The target was an HTH hxlR-type domain-containing protein from Actinomycetota.

Target sequence: MRCRSCAPLPEEVRRAADLLERRWTVSILYVSHEGAVRFNEFQQALGSIPPATLAQRLADLEKAGILERAVINARPPHVEYRLTPRGRQLRALVNALSRFAETGAGTA

Starting binder, a nanobody (VHH) numbered sequentially along its chain: QLQLVESGGGLVQAGGSMRLSCAASGSIIAFPMGWHRQAPGKQRELVAAIKFDRTDYDDSVKGRFTISRDNTKNTVYLQMNSLKVEDTAVYYCAREQELMGGRIYWGQGTQVTVSS

All structures and binding outcomes described here were computed, not measured.

The first design put valine in place of the binder's Ile29 and proline in place of Leu99, and predicted binding was greatly weakened relative to the starting nanobody. Ile29, in the CDR1 loop, had rested against target Gln44 and Ala45, while Leu99, in CDR3, had nestled among target Tyr30, His33, Glu34, Arg91 and Val94. The variant could not be placed reliably on the target. Proline restricts the backbone and lacks leucine's reach, so it may have disrupted the CDR3 contact, although valine could also have contributed. The starting nanobody remained the running best.

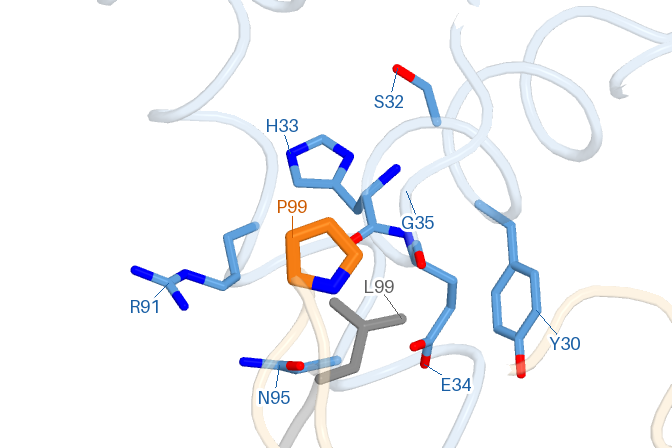
Proline in place of Leu99 is overlaid on the earlier pose near target Tyr30, His33, Glu34 and Arg91, with the old side chain gray, the new one orange and target residues blue. The close-ups each come from a single predicted structure, whose polar contacts are dashed; the text follows the consensus of the predictions, so the two can differ.

Carrying glutamate in place of Lys51 and asparagine in place of Glu98, the binder was predicted to attach far less firmly. Lys51, in CDR2, had touched target Gly35, and Glu98, in CDR3, had lain against target Glu34 and made a backbone hydrogen bond to it. No dependable pose emerged. A new negative charge at position 51, near Glu34, was one plausible cause. Neither substitution was kept.

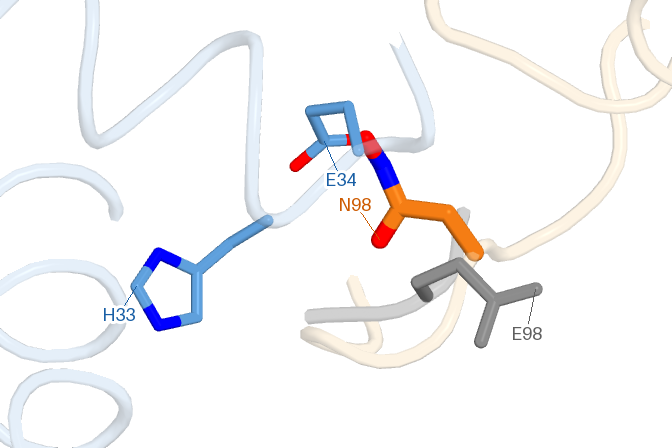
Asparagine in place of Glu98 is shown beside target His33 and Glu34.

With leucine in place of Arg54 and glycine in place of Met100, the modelled interaction was severely undermined. Arg54, in CDR2, had formed a salt bridge with target Glu41, while Met100, in CDR3, had lain along a target helix at Asn95, Ser98 and Arg99. The new arrangement was uncertain, but leucine cannot form a salt bridge and glycine has no side chain to pack, so either loss might have mattered. The pair was discarded.

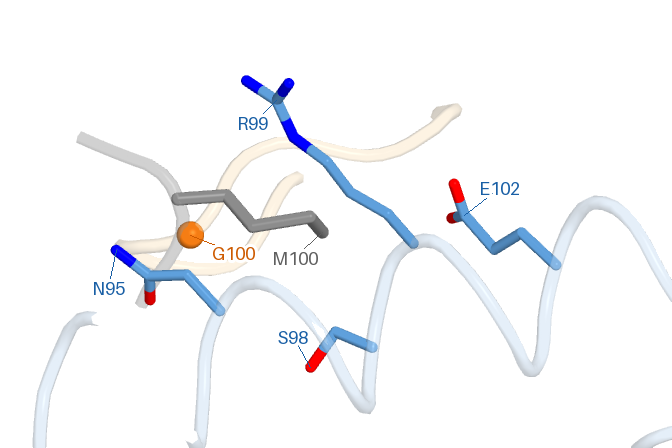
Glycine in place of Met100 is shown with target Asn95, Ser98, Arg99 and Glu102.

Given threonine in place of Pro32 and glutamine in place of Glu98, predicted binding rose sharply. Position 32, in CDR1, made no steady target contact before or after, and Gln98 preserved the packing and backbone hydrogen bond with target Glu34. Elsewhere, binder Arg54 gained a hydrogen bond to the backbone of target Gly35, and Leu99 lost touch with target Arg91. Glutamine may have relieved repulsion from Glu34 while keeping glutamate's shape, but replacing proline could also have helped the loop settle. This design became the running best.

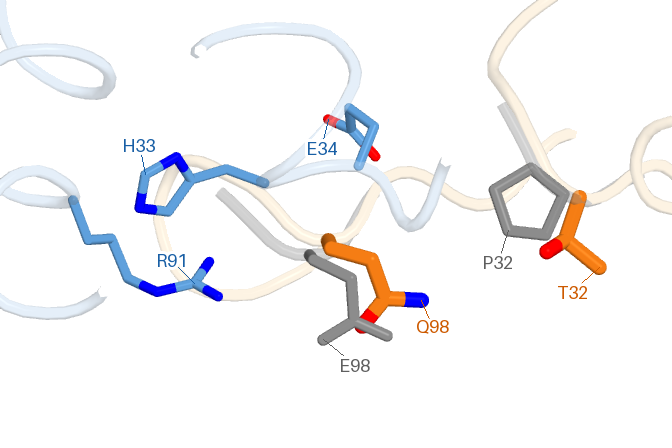
Glutamine in place of Glu98 and threonine in place of Pro32 are shown with target His33, Glu34 and Arg91.

The variant with proline in place of Ile29 and alanine in place of Lys51 lost predicted affinity. Pro29 only grazed target Gln44 and Ala45, where isoleucine had packed. Lys51 had hydrogen-bonded to the backbone of target Glu34 in the running best, whereas alanine found no steady partner. Binder Phe31 gained contact with target Tyr30, and Phe52 traded target Ala45 for Gly35, but these shifts apparently did not compensate. The running best stood.

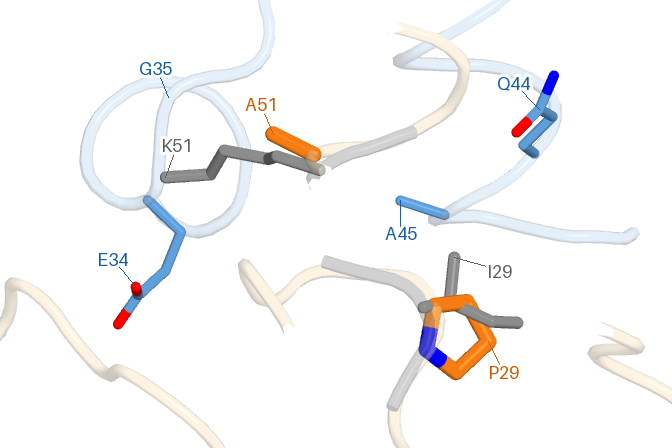
Proline in place of Ile29 and alanine in place of Lys51 are shown with target Glu34, Gly35, Gln44 and Ala45.

Asparagine in place of Phe31, together with methionine in place of Phe52, was computed to be highly unfavorable for binding. The Phe31 ring, in CDR1, had leaned on target Glu34, and the Phe52 ring, in CDR2, had covered target Ala36, Glu41 and Ala45. No trustworthy complex was obtained. A small polar amide and a flexible chain probably replaced these broad, rigid surfaces poorly, and neither was retained.

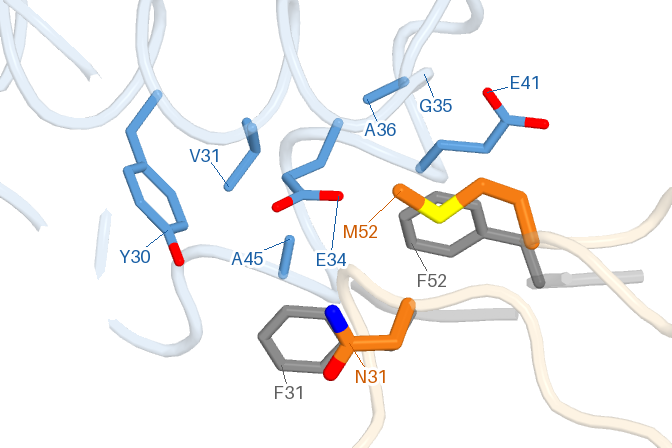
Methionine in place of Phe52 and asparagine in place of Phe31 are shown with target Tyr30, Glu34, Ala36, Glu41 and Ala45.

The next design put valine in place of Ala30 and leucine in place of Lys51, and predicted binding improved relative to the running best. Ala30, in CDR1, had only brushed target Val31 and Glu34, whereas valine packed against Val31 and Ala45. Leu51 gave up lysine's hydrogen bond and settled against target Gly35. Binder Ile29 lost contact with Ala45, and Arg54 came up against the like-charged target Arg38. Better nonpolar packing plausibly outweighed these costs, though neither substitution could be credited alone. Both were carried forward.

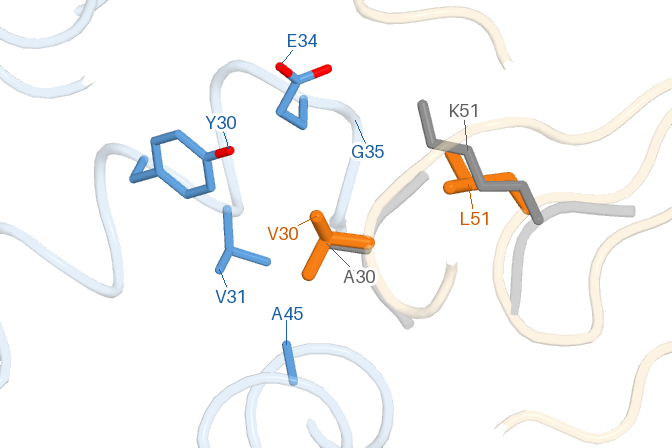
Valine in place of Ala30 and leucine in place of Lys51 are shown with target Val31, Glu34, Gly35 and Ala45.

Carrying leucine in place of Ile29 and glutamate in place of Gln97, the binder was expected to attach more firmly. Leu29 met target Gln44 just as isoleucine had. In CDR3, Gln97 had scarcely reached target Glu34, and glutamate now set a like charge near it. Binder Leu99 also lost a backbone hydrogen bond to Glu34, and Met100 lost contact with target Ser98. The contacts did not explain the gain, but this design became the running best.

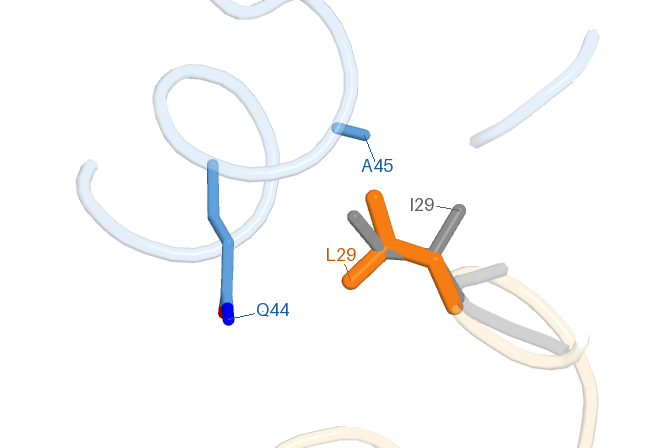
Leucine in place of Ile29 is shown beside target Gln44 and Ala45.

Once alanine stood in place of Leu29 and lysine in place of Leu51, the modelled interaction was undermined. Alanine no longer reached target Gln44. Lysine kept the contact with target Gly35 and restored the hydrogen bond to the Glu34 backbone. Binder Leu99 and Met100 also recovered contacts, while Phe52 slipped off target Ala45. The packing lost around Gln44 and Ala45 may have been worth more than the regained hydrogen bonds. Both leucines stayed.

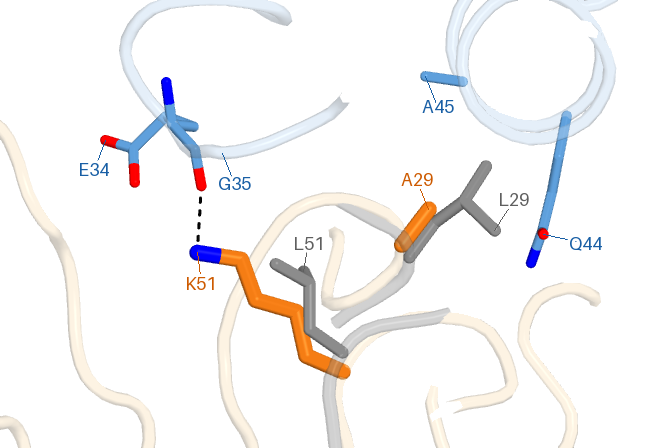
Lysine in place of Leu51 and alanine in place of Leu29 are shown with target Glu34, Gly35, Gln44 and Ala45.

Given arginine in place of Glu97 and glutamate in place of Gln98, predicted binding dropped. Arg97 replaced the like-charge pairing with salt bridges to target Glu34 and Glu102 and a hydrogen bond to Tyr30, but binder Arg103 lost its own salt bridge to Glu102. Glu98 kept glutamine's contacts with target Glu34 and Arg91 while returning a negative charge to that spot. Competition between the binder's arginines, or repulsion between Glu98 and Glu34, may have outweighed the new bonds. The running best was unchanged.

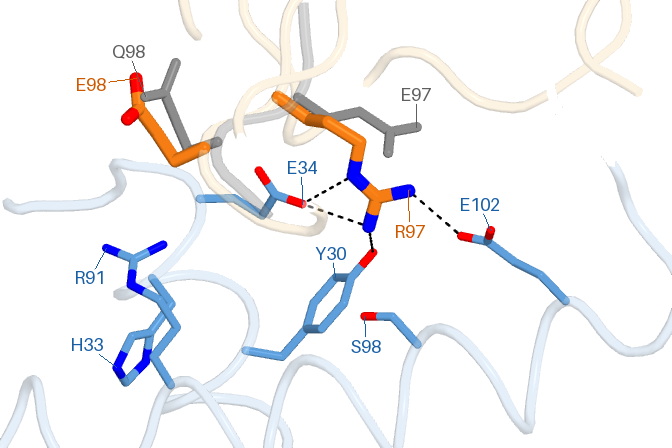
Glutamate in place of Gln98 and arginine in place of Glu97 are shown with target Tyr30, Glu34, Arg91 and Glu102.

The variant with histidine in place of Leu51 and aspartate in place of Phe52 lost a great deal of predicted affinity. The original pair had covered target Gly35, Ala36, Glu41 and Ala45, and their replacements yielded no reliable pose. Both substitutions made this part of CDR2 more polar, and aspartate would probably have been repelled by Glu41. The design was set aside.

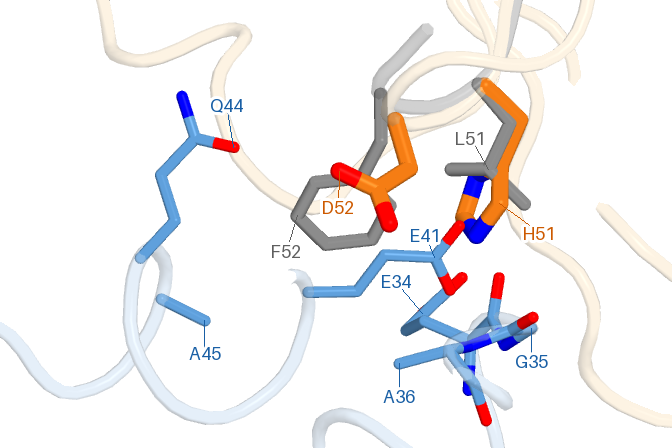
Aspartate in place of Phe52 and histidine in place of Leu51 are overlaid on the earlier pose near target Gly35, Ala36, Glu41 and Ala45.

Tyrosine in place of both Phe52 and Leu99 was predicted to be strongly unfavorable for binding. Phe52 had rested on target Ala36, Glu41 and Ala45, and Leu99 had been surrounded by target Tyr30, His33, Glu34, Val94 and Asn95. The variant's placement was unresolved. A ring may have been too bulky for the leucine's site, or the added hydroxyl may have fitted poorly at position 52. Neither tyrosine was adopted.

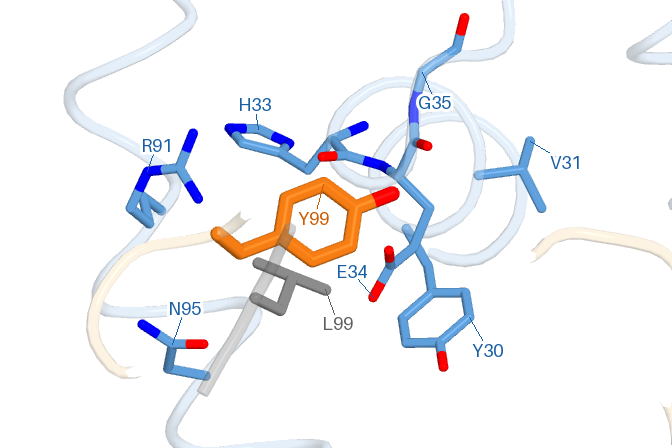
Tyrosine in place of Leu99 is overlaid on the earlier pose among target Tyr30, His33, Glu34 and Asn95.

Another design put aspartate in place of Val30 and asparagine in place of Arg54, and computed binding was much weaker than in the running best. Val30 had occupied the nonpolar patch at target Val31 and Ala45, while Arg54 had bonded to target Glu41 and the backbone of Gly35. No convincing pose was found. Burying a charge on that patch would probably be costly, and the short, neutral asparagine could not reproduce the salt bridge. Both substitutions were dropped.

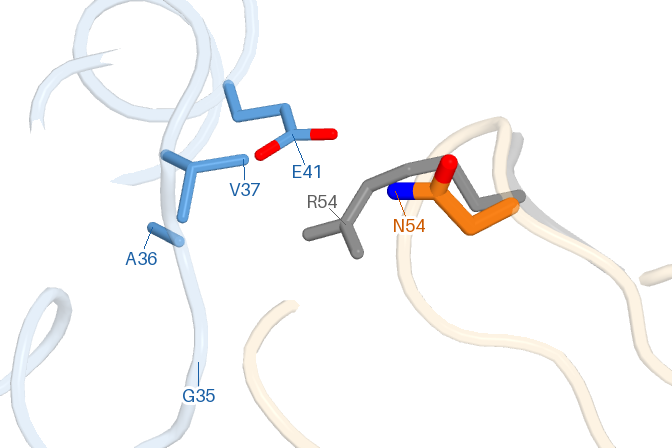
Asparagine in place of Arg54 is overlaid on the earlier pose near target Gly35, Ala36, Val37 and Glu41.

Carrying phenylalanine in place of Leu29 and leucine in place of Phe52, the binder was predicted to attach much less firmly. Phe29 touched target Ala45 as well as Gln44, and binder Asp53 gained a hydrogen bond to Gln44. Leu52 kept target Ala36 and Glu41 but no longer reached Ala45. A ring at position 29 thus seemed unable to stand in for one at 52, although these modest contact changes did not fully explain so large a loss. The running best was retained.

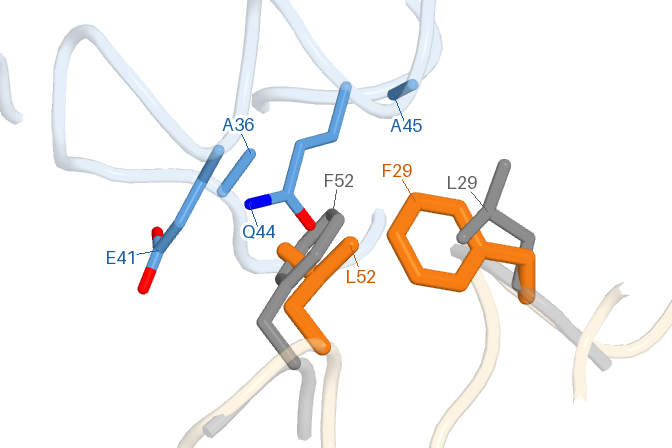
Leucine in place of Phe52 and phenylalanine in place of Leu29 are shown with target Ala36, Glu41, Gln44 and Ala45.

With arginine in place of Phe52 and tyrosine in place of Met100, the modelled interaction was badly undermined. Phe52 had spanned target Ala36, Glu41 and Ala45, and Met100 had lain against target Arg99 with a backbone hydrogen bond to Asn95. The new contacts could not be established. Arginine might have paired with Glu41 but probably suited the two alanines poorly, and tyrosine may have lacked the flexibility to follow the helix. Neither was kept.

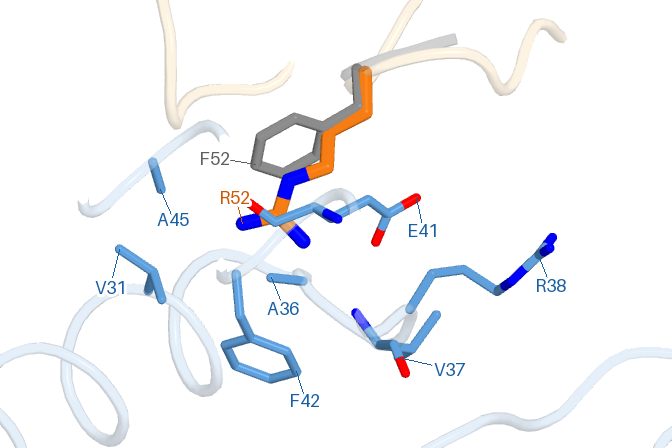
Arginine in place of Phe52 is overlaid on the earlier pose near target Ala36, Arg38, Glu41 and Ala45.

Given methionine in place of Val30 and leucine in place of Phe52, predicted binding dropped steeply. Val30 and Phe52 had both touched target Ala45, with valine also meeting Val31, and the variant had no well-defined pose. The longer methionine may have crowded this patch, but leucine at 52 had already accompanied a large loss, so methionine could not be singled out. The running best again stood.

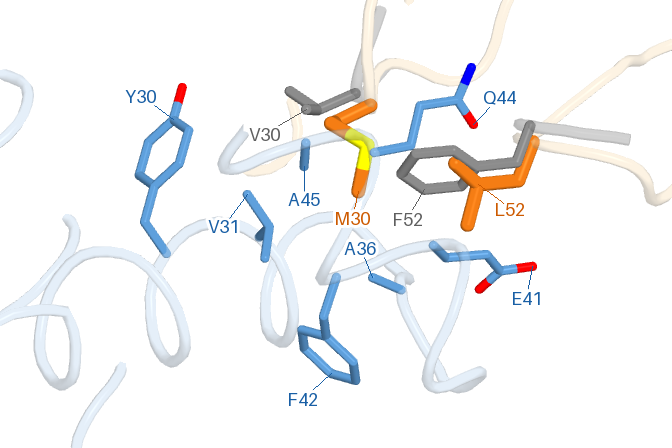
Leucine in place of Phe52 and methionine in place of Val30 are overlaid on the earlier pose near target Val31, Ala36, Glu41 and Ala45.

The best design overall was therefore the eighth, which differed from the start by Leu29, Val30, Thr32, Leu51, Glu97 and Gln98. It was predicted to bind far better than the starting nanobody, and its interface was modelled with confidence.

Final sequence: QLQLVESGGGLVQAGGSMRLSCAASGSILVFTMGWHRQAPGKQRELVAAILFDRTDYDDSVKGRFTISRDNTKNTVYLQMNSLKVEDTAVYYCAREEQLMGGRIYWGQGTQVTVSS

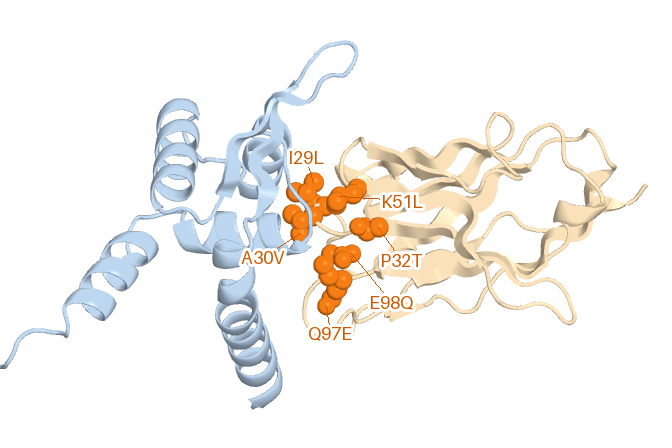
The whole final complex is shown with the target pale blue, the binder pale orange and the side chains that differ from the start as orange spheres.

The predictions favored a binder that laid well-sized nonpolar side chains on this target: Leu29 against target Gln44, Val30 against Val31 and Ala45, Phe31 against Glu34, Leu51 against Gly35, and Phe52 across Ala36, Glu41 and Ala45. In CDR3, they favored Leu99 between the target helices bearing Tyr30 and Val94, flexible Met100 along target Arg99, and neutral Gln98 beside target Glu34. Binder Arg54 and Arg103 supplied positive partners for target Glu41 and Glu102. Thr32 and Glu97 accompanied gains without an evident contact to explain them.

Because substitutions always came in pairs, each preference at a single position remained an inference. The most consistent warning was against replacing Phe52, since every design that did so was predicted to bind far worse. The predictions also disfavored designs with proline or tyrosine at 99, glycine or tyrosine at 100, a shortened side chain at 29, an acidic one at 30, 51 or 98, or no arginine at 54. Added hydrogen bonds and salt bridges did not by themselves ensure better predicted binding.